Designing an antibody Fv against riboflavin synthase

The target was bacterial riboflavin synthase, with this sequence: MFTGLVREVGRVEAVERSGEGAEIVVAAELARELEPGDSIAVDGVCLTAVDTAPSRFRVQAMAETLRRSTLGELAAGTRVNLEPALAVGDRLGGHIVQGHVDGVAEVVGCAAEGFARRVEVRPPARLLRYIVEKGSVALAGVSLTVAAVAESTFSVALIPETQERTTLGELAAGSRVNIEVDVLAKHVDRLVREYVHNLPAAGAGEAGR

The starting Fv, with each chain numbered sequentially, was: VH: QVQLQQSDAELVKPGASVKISCKASGYDFTSYLMHWAKQKPEQGLEWIGYINPQSGNTKYNEKFKGKATLTADKSSSTAYMQLNSLTSEDSAVYFCKRNDDLHWGQGTTLTVSS VL: DIQMTQSPASLSVSVGETVTITCRASENTDLNLAWYQQKQGKSPQLLVYAADILKDGVPSRFSGSGSGTQYSLKINSLQSEDFGSYYCQHVFDNRETFGGGTRLEIK

All structures and effects on binding came from comparing computer predictions, and none was measured.

The first mutant combined light-chain D30→S, L31→P and K55→R. In the starting template, D30 and L31 in CDR-L1 lay against the target's helical R126, D30 forming a salt bridge, while K55 grazed target E151. The set was predicted to weaken binding severely, and no reliable bound arrangement emerged. Serine is short and uncharged and proline restricts the backbone, so the hold on R126 may have failed, though no substitution could be blamed individually.

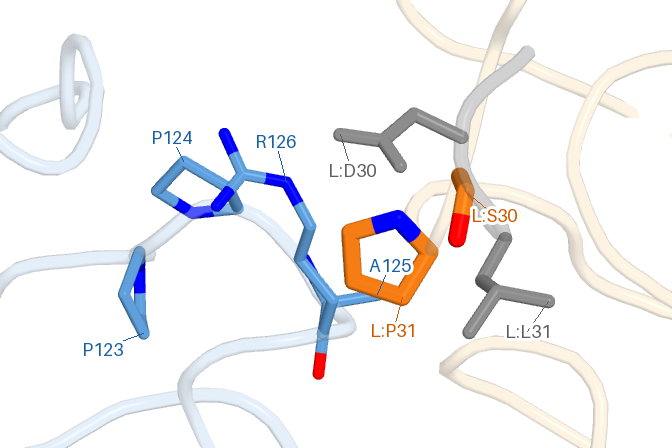
Light-chain D30→S and L31→P, overlaid on the template's pose near target A125 and R126, with old side chains gray, new ones orange and target residues blue. Throughout, dashed lines are the polar contacts of just the one model drawn; some don't hold up in repeat predictions, and the text doesn't count them.

Light-chain N32→D, I53→R and N94→F came next. N32 had hydrogen-bonded to the backbone of target A125, I53 had brushed target L128, and N94 in CDR-L3 had hydrogen-bonded to target E106 and G174. Together they were predicted to boost binding, and this mutant became the template. D32 kept its bond and moved snugly against A125, R53 leaned on L128, and F94 covered target E106, V107, G174 and S175. Broader surface contact plausibly helped, but the credit could not be divided.

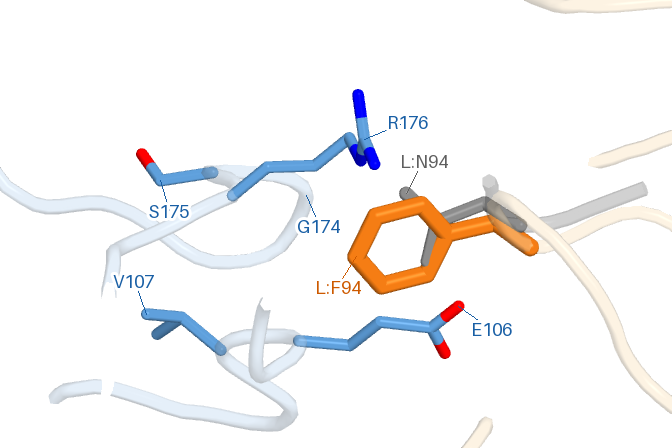
Light-chain N94→F with target E106, V107, G174, S175 and R176.

Heavy-chain N99→I was joined by light-chain D32→N and F94→H. N99 in CDR-H3 had hydrogen-bonded to target V108 and R122, D32 to target A125, and F94 had covered the strands around target V107. The combination was predicted to diminish binding. H94 made hydrogen bonds of its own, but I99 and N32 kept only close contact, and heavy-chain D101 lost its salt bridge to R122. The missing polar interactions were a possible cause.

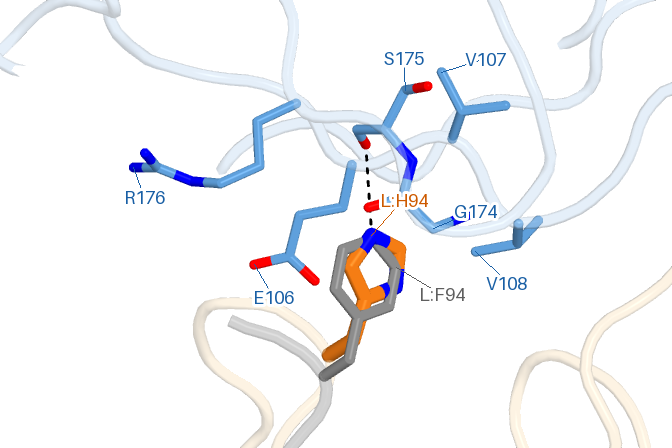
Light-chain F94→H with target E106 to V108 and G174 to R176.

Another mutant carried heavy-chain N52→W and D101→E. N52 in CDR-H2 had hydrogen-bonded to the backbone of target A173, and D101 had paired with target R122. These substitutions were predicted to destabilize the complex greatly. W52 rested on target A172 and A173 without the bond, and E101 turned to target S152. A bulky ring may have been a poor replacement for a small polar group beside that loop.

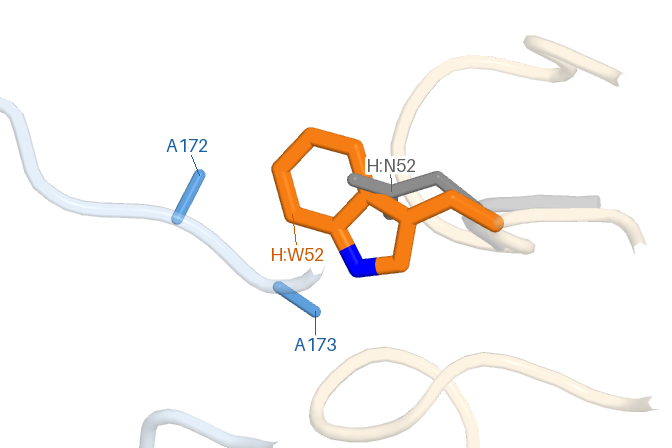
Heavy-chain N52→W with target A172 and A173.

Light-chain D32→S and A50→R replaced the aspartate bonded to target A125 and an alanine that skimmed target A125 and L128. The pair was predicted to be highly damaging. R50 reached both helix residues and the backbone of target E151, but S32 nearly let go of A125, and light-chain Y49 lost contacts with L128, E151 and S152. The long arginine may have crowded its neighbor out.

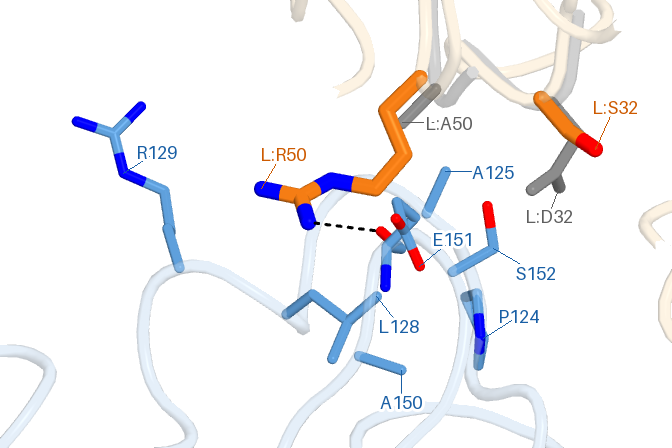
Light-chain A50→R and D32→S with target A125, L128, R129, E151 and S152.

Heavy-chain D101→E was then paired with light-chain A50→S, altering the partner of target R122 and the alanine near the target helix. Binding was predicted to weaken. S50 remained as peripheral as alanine, whereas E101 again chose target S152, and heavy-chain N99 lost its hydrogen bonds to target V108 and R122. The longer acid perhaps disturbed CDR-H3.

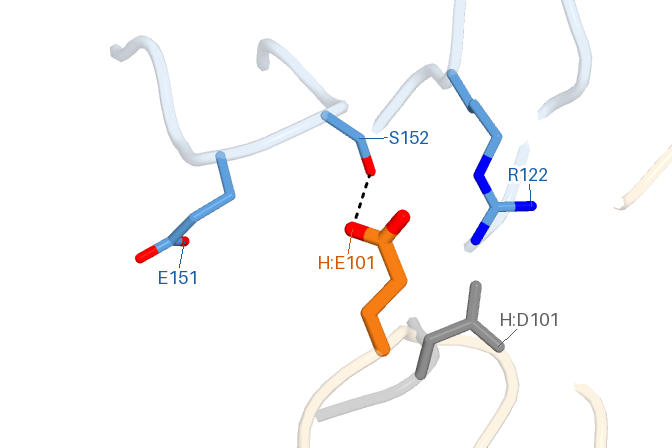
Heavy-chain D101→E with target R122, E151 and S152.

Heavy-chain D101→P, on its own, removed the same salt bridge to target R122. It was predicted to strengthen binding and was carried into the template. P101 had no lasting contact with the target, but light-chain D32 took over the salt bridge and light-chain V91 settled against R122. Proline may have shaped CDR-H3 so that the light chain could engage this arginine. The broken D101 bridge alone was therefore unlikely to explain the glutamate results.

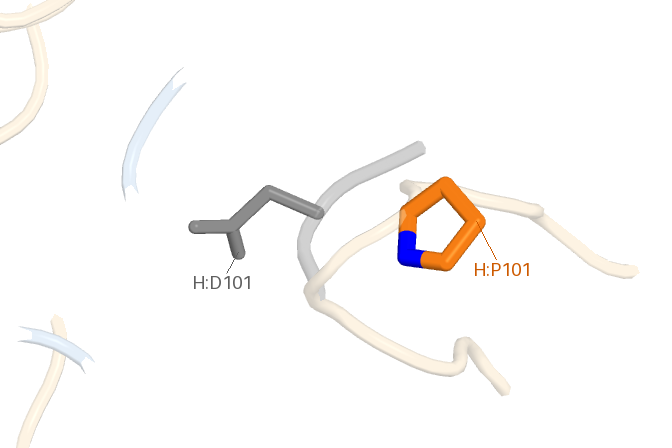
Heavy-chain D101→P, with the old binder overlaid on the new pose and no target residue near enough to draw.

Light-chain L31→A, D32→N and Y49→R followed. L31 had touched target R126, D32 had held target R122 and A125, and the framework residue Y49 had lain on target E151 and S152. This mutant was predicted to destabilize the complex. R49 bonded to the E151 backbone and heavy-chain D100 picked up R122, but A31 and N32 both disengaged, suggesting that a looser CDR-L1 outweighed those gains.

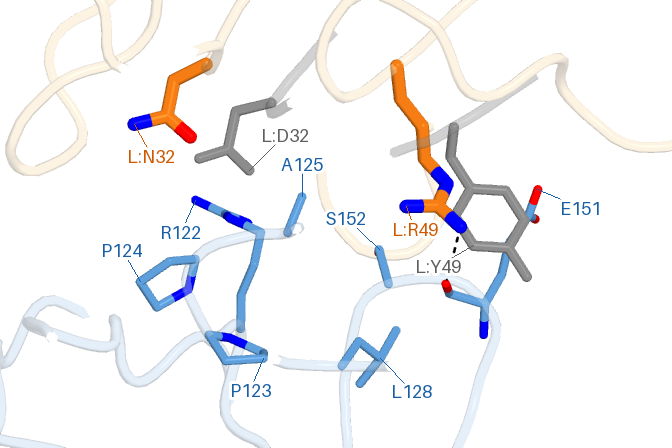
Light-chain Y49→R and D32→N with target R122, A125, L128, E151 and S152.

Light-chain F94→H was tested singly, replacing the ring over target E106, V107, G174 and S175. It was predicted to be tolerated, with no clear gain, so phenylalanine stayed. H94 retained most of that coverage and bonded to the backbones of G174 and S175, while the R122 salt bridge passed to heavy-chain D100. Either flat ring seemed to suit the site, making histidine an unlikely culprit in the earlier triple mutant.

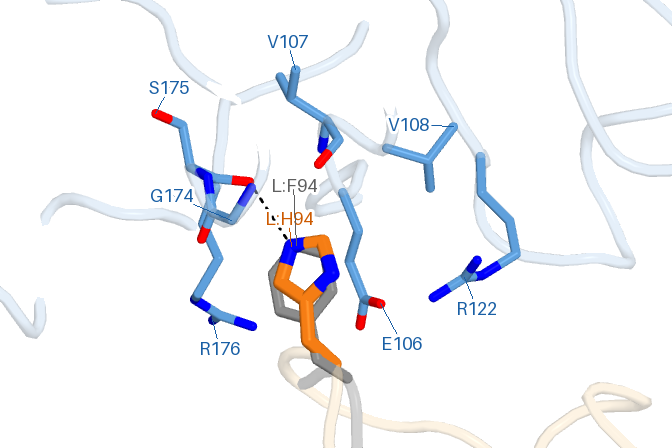
Light-chain F94→H with target E106 to V108, R122 and G174 to R176.

Light-chain R53→F and F92→E altered a residue resting on target L128 and one at the fringe of target E106 and R176. Predicted binding hardly moved, and the template was kept. F53 left the target, E92 stayed marginal, and light-chain Y49 took up contact with L128. Neither position appeared essential.

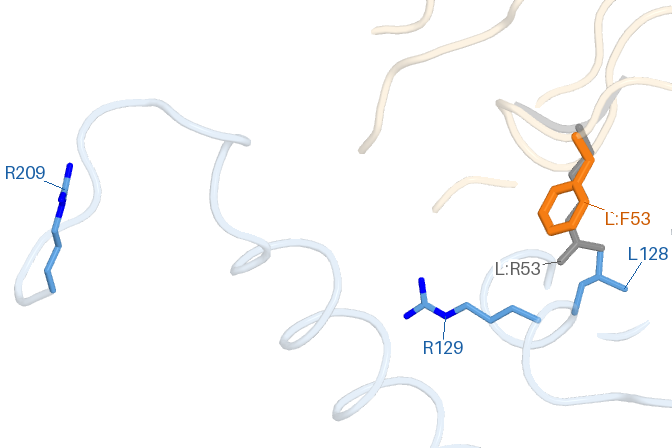
Light-chain R53→F with target L128, R129 and R209.

Heavy-chain L33→T accompanied light-chain D30→Y and D32→Y. L33 in CDR-H1 had sat against target A173 and G174, and the aspartates had paired with target R126 and R122. The mutant was predicted to diminish binding drastically, and its placement on the target was uncertain. Trading both acids for bulky rings while shortening the leucine probably disrupted several footholds at once.

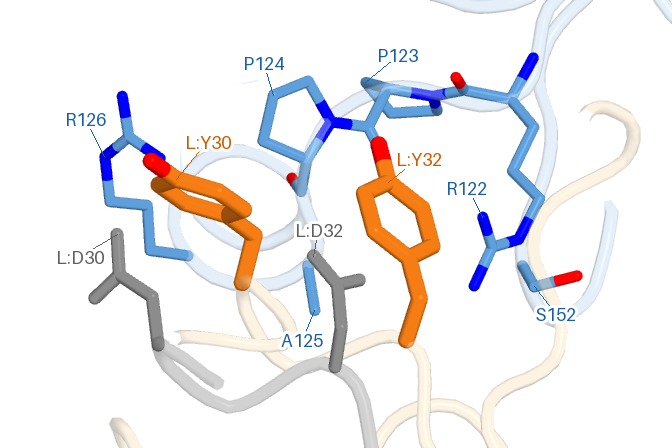
Light-chain D32→Y and D30→Y, overlaid on the template's pose near target R122, A125 and R126.

Heavy-chain S31→D was combined with light-chain V91→R. S31 had hydrogen-bonded to the backbone of target C110 and touched target A111, and V91 had contacted target R122. The pair was predicted to be advantageous and entered the template. D31 kept the bond between backbones and fitted against C110 and A111, heavy-chain D100 gained contact with target V108, and R91 lay alongside R122. Since neighboring positive charges usually repel, the contacts did not readily explain the gain.

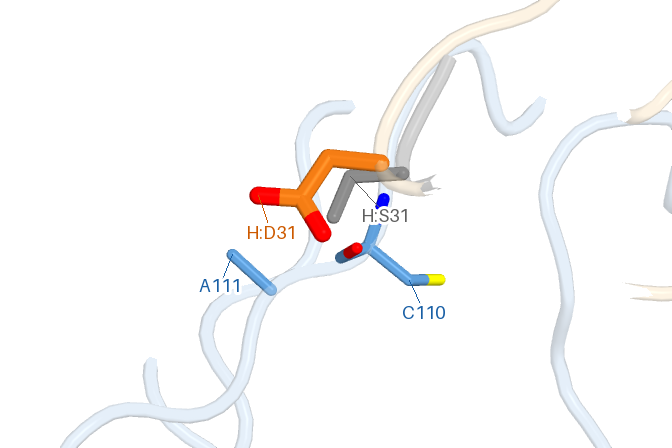
Heavy-chain S31→D with target C110 and A111.

Heavy-chain Y50→Q and light-chain F94→P changed a tyrosine just reaching target G174 and the ring covering target V107 and its neighbors. They were predicted to weaken binding sharply. Q50 was peripheral, P94 only brushed target E106, and light-chain D93 lost its backbone bond to E106, although light-chain R91 gained a salt bridge there. Proline lacks both a broad flat face and a backbone NH, which may have undone the fit of CDR-L3.

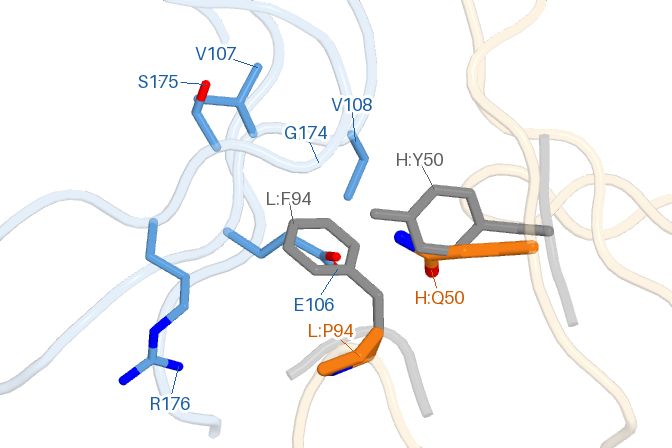
Light-chain F94→P and heavy-chain Y50→Q with target E106, V107, G174 and S175.

Heavy-chain D31→S and light-chain F94→H revisited the residues on target C110 and A111 and over target V107. The predicted effect was neutral, and neither was adopted. S31 regained its extra bond to C110, and H94 again bonded to target G174 and S175. Because histidine had already been neutral, the aspartate seemed dispensable, pointing indirectly to light-chain R91 as the source of the earlier gain.

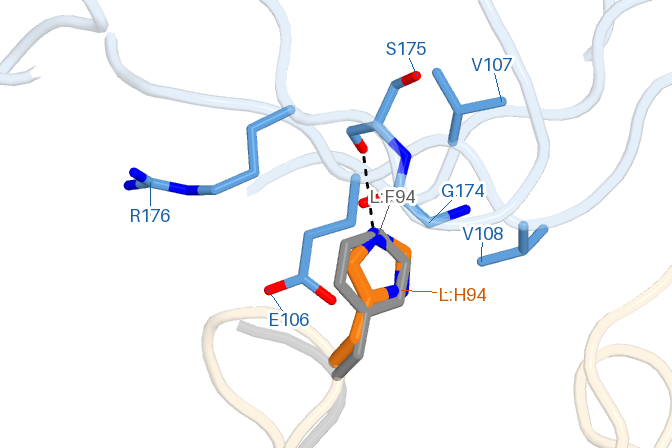
Light-chain F94→H with target E106, V107, G174 and S175.

Heavy-chain L33→S was made with light-chain D30→S and D93→E. L33 had contacted target A173 and G174, while D30 and D93 had formed salt bridges to target R126 and R176. The result was predicted to be very damaging. E93 preserved its bridge, but both serines made only glancing contact, so the shortened side chains were the likelier cause.

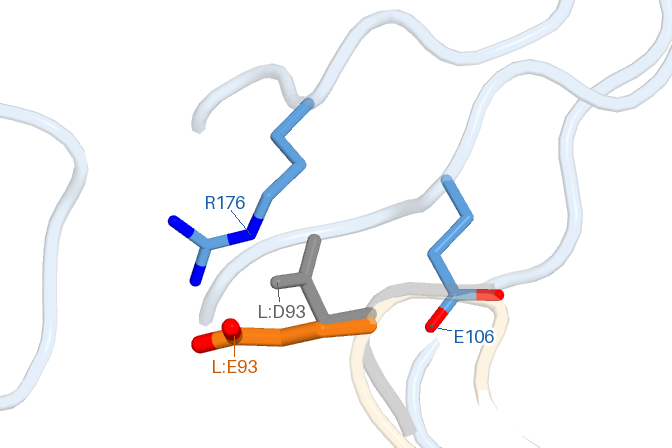
Light-chain D93→E with target E106 and R176.

Light-chain D30→Q, alone, took the charge from the partner of target R126. It was predicted to leave binding essentially unchanged, and aspartate was retained. Q30 still lay against R126, with a hydrogen bond replacing the salt bridge. A polar group able to reach the arginine apparently sufficed.

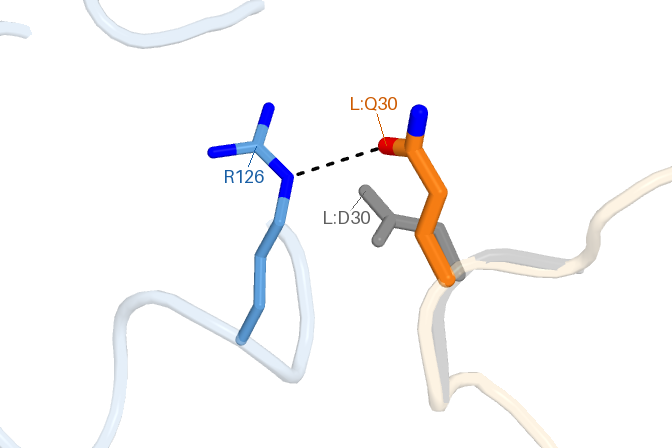
Light-chain D30→Q with target R126.

Heavy-chain L33→Y and light-chain D32→S replaced the leucine on target A173 and G174 and the aspartate engaging target R122 and A125. They were predicted to destabilize the complex severely, leaving no trustworthy binding mode. Tyrosine may have been too large and serine unable to hold R122, but their effects could not be separated.

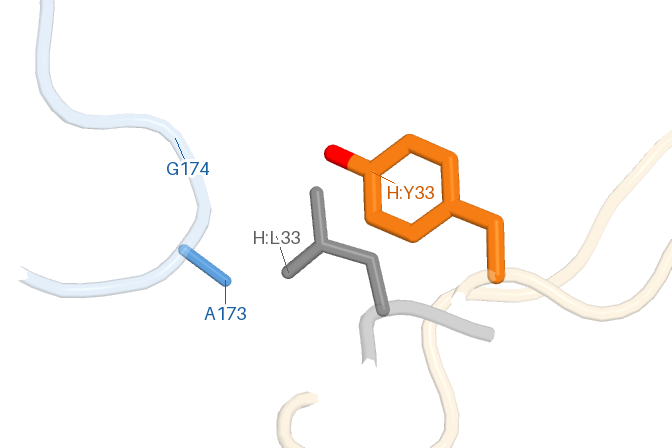
Heavy-chain L33→Y with target A173 and G174.

The best design carried heavy-chain S31→D and D101→P with light-chain N32→D, I53→R, V91→R and N94→F. It was predicted to bind far more strongly than the starting Fv, with a confidently modelled interface. Its sequence was: VH: QVQLQQSDAELVKPGASVKISCKASGYDFTDYLMHWAKQKPEQGLEWIGYINPQSGNTKYNEKFKGKATLTADKSSSTAYMQLNSLTSEDSAVYFCKRNDPLHWGQGTTLTVSS VL: DIQMTQSPASLSVSVGETVTITCRASENTDLDLAWYQQKQGKSPQLLVYAADRLKDGVPSRFSGSGSGTQYSLKINSLQSEDFGSYYCQHRFDFRETFGGGTRLEIK

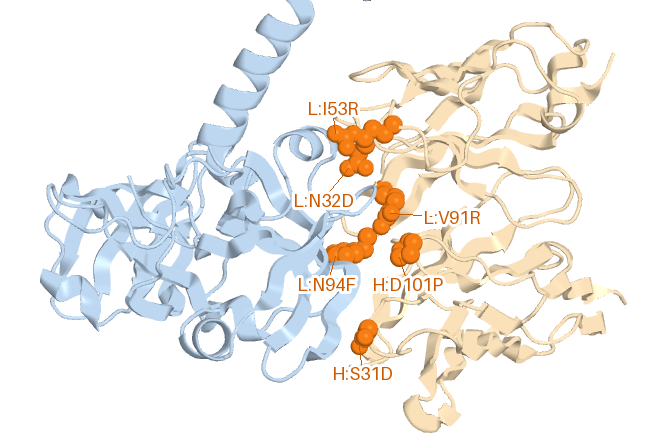
The final complex, with the target pale blue, the binder pale orange and side chains differing from the start as orange spheres.

On the light chain, the predictions favored an acid at 32 for target R122 and A125, aspartate or glutamine at 30 with leucine at 31 for target R126, and phenylalanine or histidine at 94 over target V107 and G174. The best design also kept Y49 on target E151 and S152, an acid at 93 facing target R176, and arginine at 91, whose apparent benefit remained unexplained. On the heavy chain, they favored a backbone bond from 31 to target C110, leucine at 33 and asparagine at 52 beside target A173, and proline at 101.

The predictions argued against replacing heavy-chain L33 or light-chain D32, against serine at light-chain 30 and proline at light-chain 31 or 94, and against glutamate at heavy-chain 101 or bulk at heavy-chain 52 and light-chain 50. Each of these warnings came from combined substitutions and so remained an inference.